How do you hold on to a surface that mixes grease with negative charge? Our target, a DUF3194 domain-containing protein from Methanobacteriaceae, offers helices where hydrophobic side chains sit among carboxylates, beside a strand bearing more aspartates. A binder must cover the first kind of chemistry without stranding the second.

The target: MKKLKSLNQEELDEISDFLSSTAIDYILSKVSSKELLDIDVNIEISYKTELDVDMSIALDFDEFSSCNNELINQTIDISLSALDSFLDSYRE

Our starting antibody Fv: VH: QVQLVQSGAEVKKPGASVKVSCKASGYTKIFISAHWVRQAPGQGLEWMGNIFLVVVFTNYAEKFKNRVTMTRDTSISTAYMELSRLRSDDTAVYYCARLKYPRTLSYWGQGTLVTVSS VL: DIVMTQSPLSLPVTPGEPASISCRSSQNTRIPTLGNFLEWYLQKPGQSPQLLIYKASNRFSGVPDRFSGSGSGTDFTLKISRVEAEDVGVYYCFQHFSGPQTFGQGTKVEIK

Modelled complex:
């Protein structure tokens, strides 16, 4: 596996947009629009010697719907797995 | 300059299948997803489904889910839509598109006319 | 499925005059932190659709400022402040909040 090239701020924003878009689309494909009240995807990226990504998701459902951490964990896993492939365009 | 270039027009008989391709050129980064939208002659736009291009995950409109298969080959930047058990009312122009925004321009292919006739 | 209902379906206009197109969704299309999952597309004669407005009110790059979108949740409006001949075509609203994603029926704008 080749190392990441040096990344500028525009490229870091592209990574953040990719993660948030992937997560949002996945969640919306898995839940009913009638149950879901809000999605909050928070992505913190730091790039010093290596790329560090911290991704968290909060879902808000109506009072008669159940939310479980399984969907959140699946979404994070899928998004970070997709990121690995996306990053191939940034490797030297 | 990014272009989505689709495969050429096809004429099919009822009961056959058609596979339409959509190749992205002039763009080195991976699109997140590809969407397929069709338009029968003189009619409006109809969303058929989408596919995530990196992690293969598909969403199909209920109308098509038993007859449509969406796939991709990331090595050649190409998405595919296959529609089986064709009927005459499947005659339409089939578009591929990236409908999602915020940071990239929305892109549509030129469309592929599929004619289903006996 | 979220049904998107456009009005009118046919809109003959005189150049230089305003035009207004309504779109109503059968269900909510808004997430508080993310906004409205509602877009407007124009399909000019013989062309592929092109994006005009995203998140209900944001003009896409290169779209003239005579186009504006408004509304939230279930009721949306596209306005053209002064119609030009190049604005003829079919306008579609589109929701991508819930699968299946859905278009309105289209509004054909033409010069009378």
């Amino acid at each position: 596996m080749k190392k990441l090239k040096s990344l500028n701020q525009e490229e870091l924003d592209e990574i953040s947009d990719f993660l948030s878009s992937t997560a949002i689309d996945y969640i919306l494909s898995k839940v009913s629009s009638k149950e879901l009240l809000d999605i909050d995807v928070n992505i913190e990226i730091s790039y010093k010697t290596e790329l560090d990504v911290d991704m968290s998701i909060a879902l808000d459902f109506d009072e008669f719907s159940s939310c479980n951490n399984e969907l959140i964990n699946q979404t994070i896993d899928i998004s970070l797995s997709a990121l690995d492939s996306f990053l191939d365009s940034y490797r030297e | 300059q990014v272009q989505l270039v689709q495969s050429g027009a096809e004429v099919k008989k009822p009961g056959a299948s058609v596979k339409v391709s959509c190749k992205a050129s002039g763009y080195t980064k991976i699109f997140i997803s590809a969407h397929w939208v069709r338009q029968a002659p003189g009619q409006g736009l109809e969303w058929m489904g989408n596919i995530f291009l990196v992690v293969v995950f598909t969403n199909y409109a209920e109308k098509f889910k038993n007859r449509v298969t969406m796939t991709r080959d990331t090595s050649i930047s190409t998405a595919y839509m296959e529609l089986s058990r064709l009927r005459s009312d499947d005659t339409a122009v089939y578009y591929c598109a990236r409908l999602k925004y915020p940071r990239t321009l929305s892109y549509w292919g030129q469309g592929t006319l599929v004619t289903v006739s006996s | 499925d979220i049904v998107m209902t456009q009005s009118p379906l046919s809109l003959p206009v005189t150049p230089g005059e305003p035009a207004s197109i309504s779109c109503r969704s059968s269900q909510n299309t808004r997430i508080p932190t993310l906004g409205n999952f509602l877009e407007w597309y124009l399909q000019k004669p013989g062309q592929s659709p092109q994006l005009l407005i995203y998140k209900a009110s944001n003009r896409f790059s290169g779209v003239p400022d005579r186009f504006s979108g408004s509304g939230s949740g279930t009721d949306f409006t596209l306005k053209i402040s002064r119609v030009e001949a190049e604005d003829v075509g079919v306008y579609y609203c589109f929701q991508h909040f819930s699968g299946p994603q859905t278009f309105g029926q289209g509004t054909k704008v033409e010069i009378k």

H: and L: mark heavy- and light-chain residues, numbered sequentially along each chain; target residues have no prefix. Every structure here, and every verdict on binding, is computed rather than measured. Each mutant is built on the working design, the best so far, and compared with it.

## Mutant 1: H:K29R

H:K29, in CDR-H1, forms a salt bridge with E14. Here's the takeaway for H:K29R: predicted binding holds steady. Arginine keeps the bridge and hydrogen-bonds to Y90, apparently for little gain, so the starting design stays.

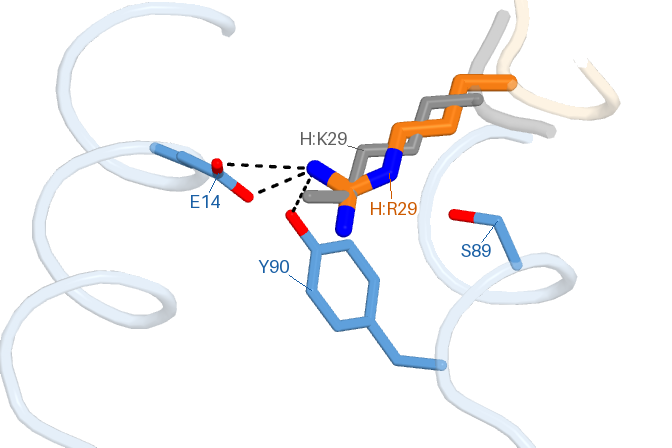
H:K29R near E14, S89 and Y90, with the old side chain gray, the new one orange and target residues blue. In every panel, a dashed line is a polar contact in that particular model; the discussion ignores those that don't recur across predictions.

## Mutant 2: H:P102H

H:P102, in CDR-H3, has no lasting target contact. The H:P102H variant is predicted to bind about equally. Histidine only grazes D17, and gains and losses elsewhere may cancel.

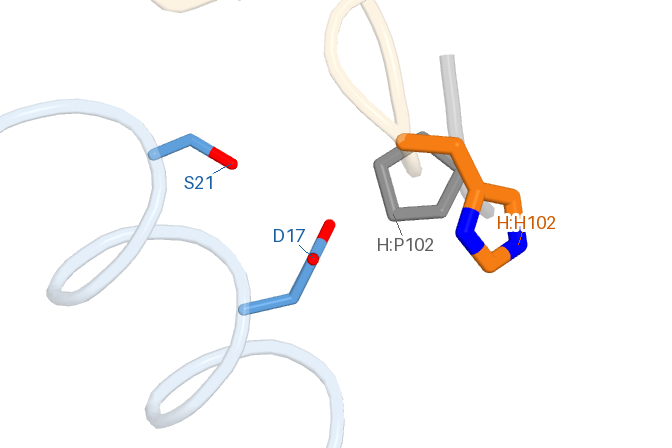
H:P102H with D17 and S21.

## Mutant 3: H:R103K and L:L34K

H:R103 has no stable contact, while L:L34, in CDR-L1, rests against I24. Carrying H:R103K and L:L34K, the modelled complex appears far less stable. No reliable binding arrangement emerges. Putting a charge against hydrophobic I24 is a plausible cause, but neither substitution is tested alone.

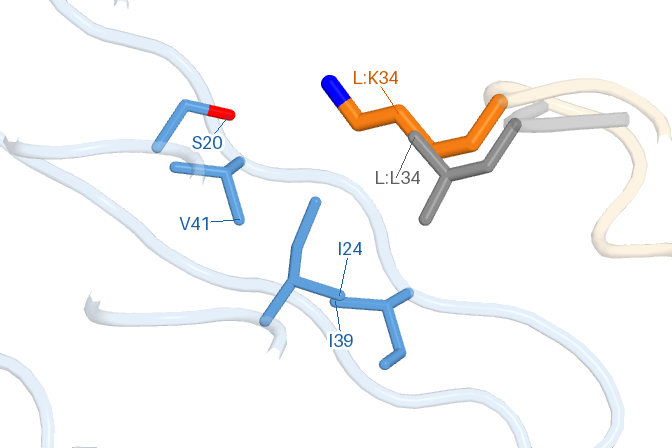
L:L34K with S20, I24, I39 and V41.

## Mutant 4: H:K29M

Now we remove the charge that pairs with E14. The takeaway for H:K29M: predicted binding is essentially unchanged. Methionine makes no lasting contact, which suggests that the lysine's salt bridge contributes little.

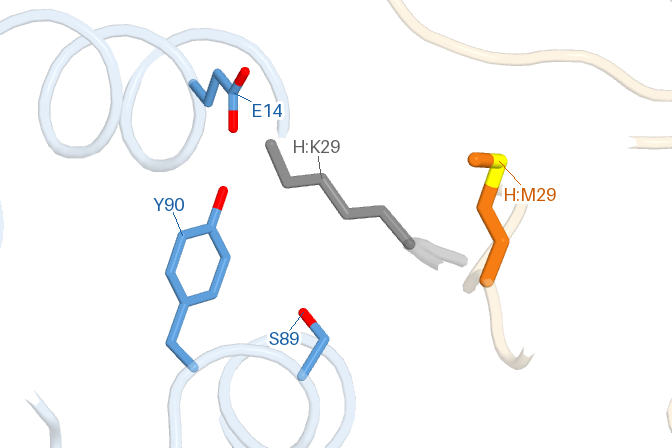
H:K29M with E14, S89 and Y90.

## Mutant 5: H:K29R and H:F52N

We again replace the lysine at E14, along with H:F52 in CDR-H2, which lies against T22 and D25. This variant is predicted to bind worse. Arginine meets Y90 without bridging to E14, and asparagine only brushes T22. Since H:K29R alone is neutral, suspicion falls on losing the ring.

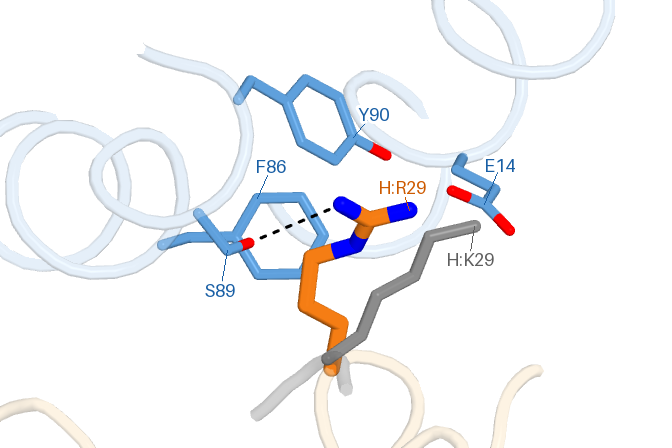
H:K29R with E14, F86, S89 and Y90.

## Mutant 6: H:K29R and L:F97L

Here the same lysine changes together with L:F97 in CDR-L3, which touches L28 and S33. Carrying both substitutions, the modelled complex appears more stable, and this becomes the working design.

Arginine bridges to E14, lies along F86, S89 and Y90, and hydrogen-bonds to Y90. Leucine keeps both of phenylalanine's partners, while L:Q27 loses its contacts. Arginine alone was neutral, so the gain may come from leucine's fit or from the combination.

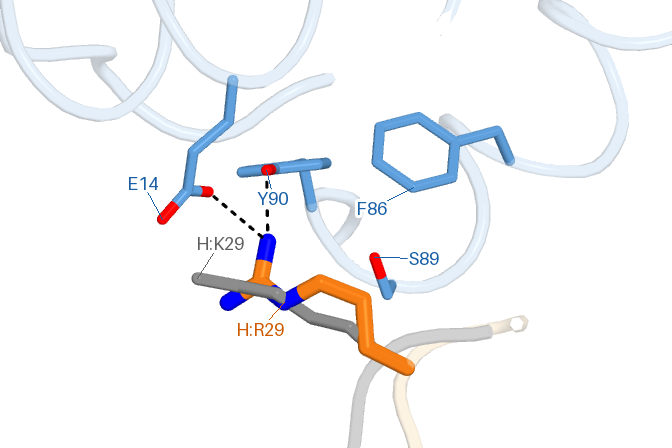
H:K29R with E14, F86, S89 and Y90.

## Mutant 7: H:F52H

In the working design, H:F52 sits against D25 and Y26. The takeaway for H:F52H: predicted binding improves, and we carry it forward. Histidine nestles against F18 and T22 and hydrogen-bonds to T22. Of the three residues tried here, it alone offers both a ring and polar atoms, which probably suits this partly polar patch.

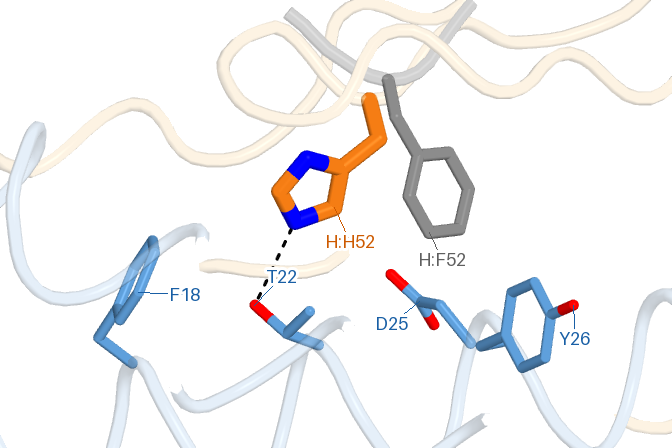
H:F52H with F18, T22, D25 and Y26.

## Mutant 8: H:Y27R

H:Y27, in CDR-H1, hydrogen-bonds to E14. The H:Y27R variant is expected to bind about equally. A salt bridge replaces the hydrogen bond, seemingly an even trade, and tyrosine stays.

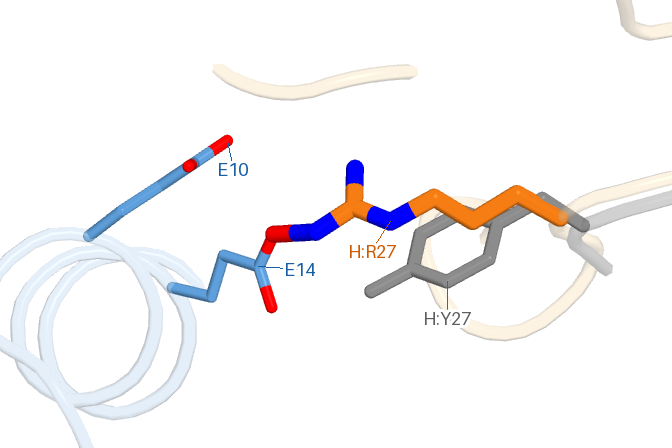
H:Y27R with E10 and E14.

## Mutant 9: H:R103K and L:T33N

H:R103 still lacks a stable partner; L:T33 hydrogen-bonds to D38, including through the backbone, and touches D40. With H:R103K and L:T33N, the modelled complex appears less stable. Asparagine keeps the D38 bonds but leaves D40, lysine skims D17, and L:F37 loses I24. These small shifts don't single out a cause.

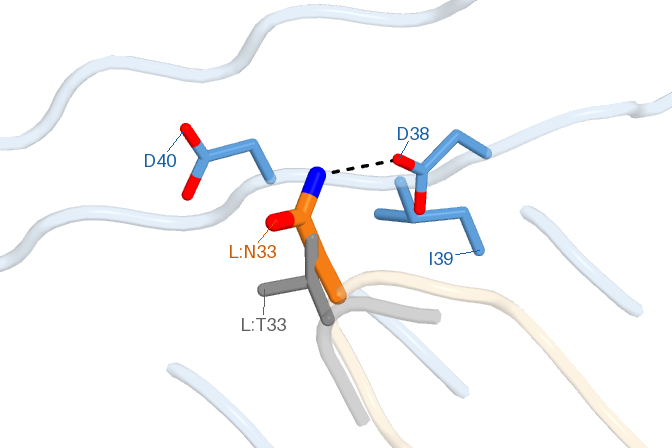
L:T33N with D38, I39 and D40.

## Mutant 10: H:R103K and L:F37L

We change the same arginine, together with L:F37, whose ring covers I24 and L28. The takeaway for this pair: predicted binding deteriorates. Lysine gains a salt bridge to D17, but leucine hardly reaches L28, and L:L97 loses L28 too. Lost hydrophobic cover is a likely reason, although H:R103K, present in three poorer mutants, cannot be cleared.

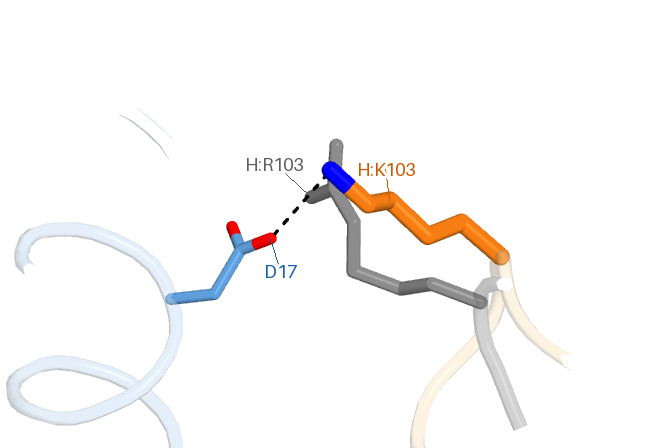
H:R103K with D17.

## Mutant 11: H:F57A

H:F57, in CDR-H2, leans on D25 and Y26. The H:F57A variant is predicted to bind worse. Alanine makes no lasting contact, and L:F37 slips off I24. With only one substitution, we can reasonably infer that the ring's bulk helps.

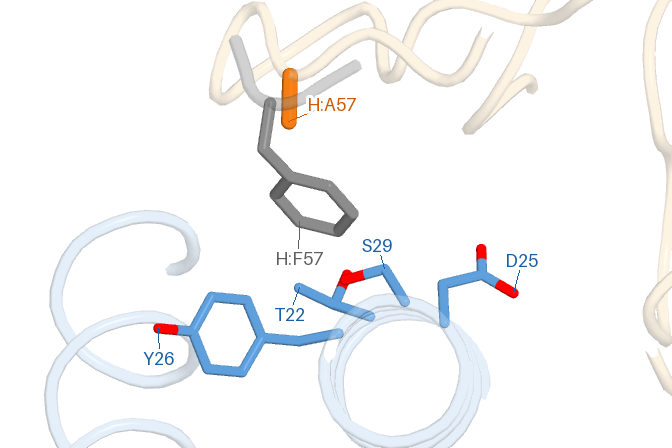
H:F57A with T22, D25, Y26 and S29.

## Mutant 12: H:Y27F and L:L34G

H:Y27 bonds to E14, and L:L34 touches I24 and I39. Carrying H:Y27F and L:L34G, the modelled complex appears less stable. Neither new residue holds the target, the binder shifts, and L:I31 and L:T33 lose their D38 contacts. Leucine may anchor that loop, but the missing tyrosine hydroxyl could also matter.

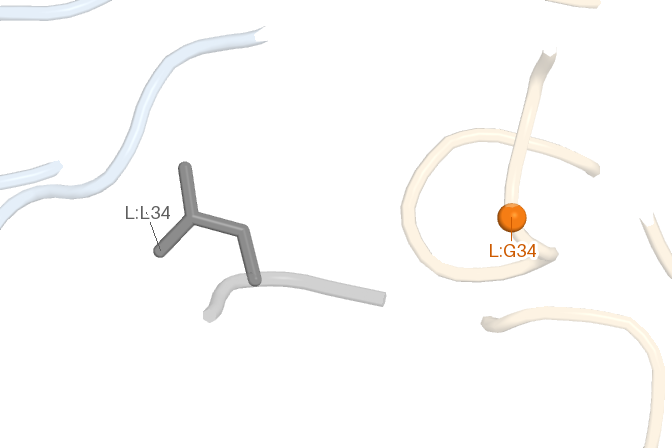
L:L34G, with the old binder overlaid on the new pose and no target residue near enough to draw.

## Mutant 13: L:S98F

L:S98, in CDR-L3, hydrogen-bonds to S33. The takeaway for L:S98F: predicted binding holds steady. The ring settles against S32 and S33, while L:Q27 picks up a hydrogen bond to S33, perhaps compensating. We keep serine.

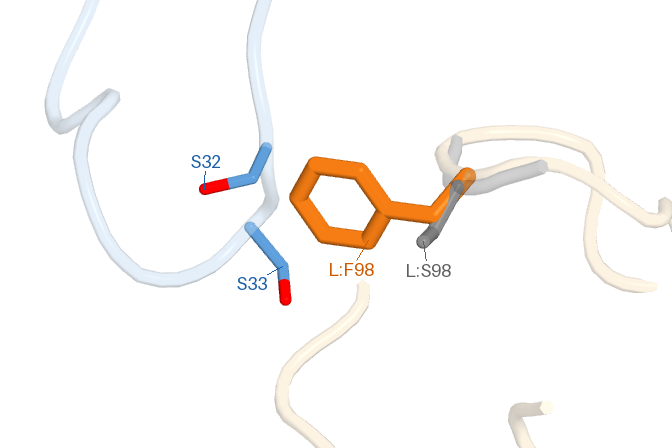
L:S98F with S32 and S33.

## Mutant 14: H:R29V and L:F37D

H:R29 now bridges to E11 and E14 and contacts S89 and Y90, close to the like-charged K5. L:F37 covers I24 and L28. The variant with H:R29V and L:F37D is predicted to bind worse. Both positions lose contact and the binder shifts, giving up D38 contacts while finding new hydrogen bonds elsewhere. Aspartate should suit a hydrophobic patch poorly, and valine lacks arginine's reach and charge; either could be responsible.

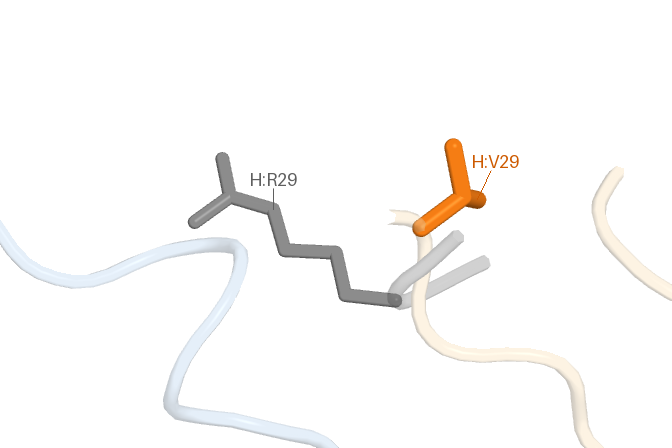
H:R29V, with the old binder overlaid on the new pose and no target residue near enough to draw.

## Mutant 15: H:V54Y and L:P32R

H:V54, in CDR-H2, touches F18 and A82; L:P32, in CDR-L1, rests on D38. Carrying H:V54Y and L:P32R, the modelled complex appears more stable, and we adopt both.

Tyrosine spreads across F18, A82, S85 and F86. Arginine forms salt bridges with D38 and D60, plus a backbone-to-backbone hydrogen bond with L37. H:R29 gives up its bridge to E14. Broader aromatic cover and charge pairing both make chemical sense, but we cannot divide the credit.

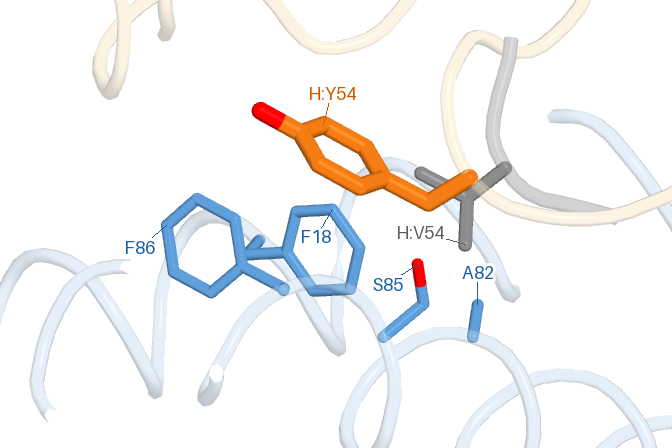
H:V54Y with F18, A82, S85 and F86.

## Mutant 16: H:Y101F and H:P102H

In CDR-H3, H:Y101 touches D17, while H:P102 has no lasting partner. The takeaway for H:Y101F with H:P102H: predicted binding holds steady. Phenylalanine contacts E14, D17 and F86, with a backbone hydrogen bond to S21, and histidine stays unengaged. The contacts don't explain why this brings no gain, and we keep neither substitution.

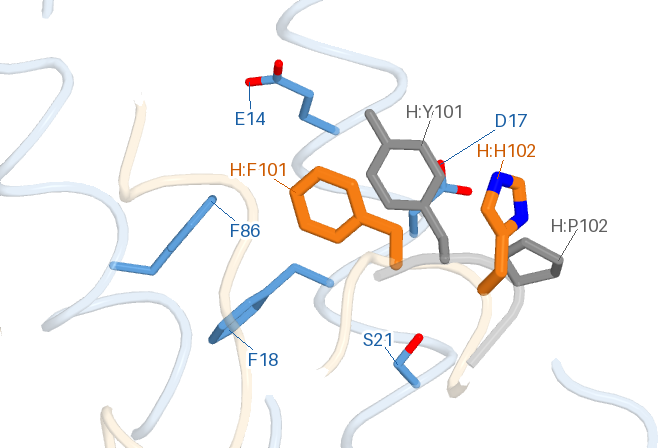
H:Y101F and H:P102H with E14, D17, F18, S21 and F86.

## What this target wants

The best design overall is mutant 15, carrying H:K29R, H:F52H, H:V54Y, L:P32R and L:F97L. It is predicted to bind far better than the start, with a confidently modelled interface.

Its sequences: VH: QVQLVQSGAEVKKPGASVKVSCKASGYTRIFISAHWVRQAPGQGLEWMGNIHLYVVFTNYAEKFKNRVTMTRDTSISTAYMELSRLRSDDTAVYYCARLKYPRTLSYWGQGTLVTVSS VL: DIVMTQSPLSLPVTPGEPASISCRSSQNTRIRTLGNFLEWYLQKPGQSPQLLIYKASNRFSGVPDRFSGSGSGTDFTLKISRVEAEDVGVYYCFQHLSGPQTFGQGTKVEIK

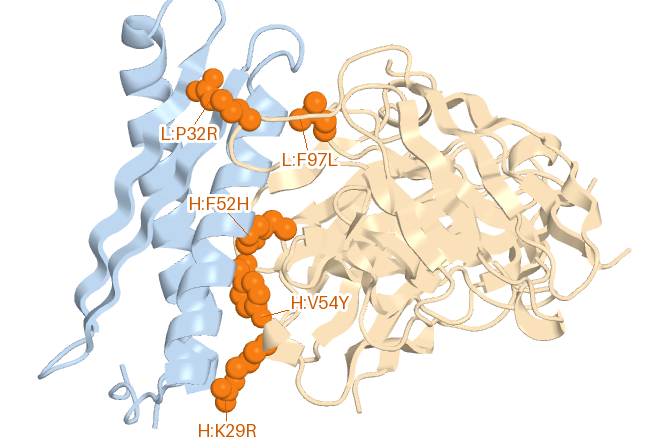
The whole final complex, with the target pale blue, the binder pale orange and side chains that differ from the start as orange spheres.

Along the helices, the predictions favor rings: histidine at H:52 to bond with T22, phenylalanine at H:57 against D25 and Y26, and tyrosine at H:54 over F18 and F86. They also favor hydrophobic cover for I24, L28 and I39, supplied by L:L34, L:F37 and L:L97.

For the carboxylates, the favored design places arginine at L:32 for D38 and D60, at H:29 for E11, and at H:103 for D25, while L:T33 hydrogen-bonds to D38. Remember that the evidence for H:54, H:103 and these light-chain positions comes from paired substitutions.

The predictions argue against shrinking the contact rings, stripping or charging the hydrophobic anchors, and trusting a new salt bridge by itself. They favor covering the greasy patches, with charge partners placed around that cover.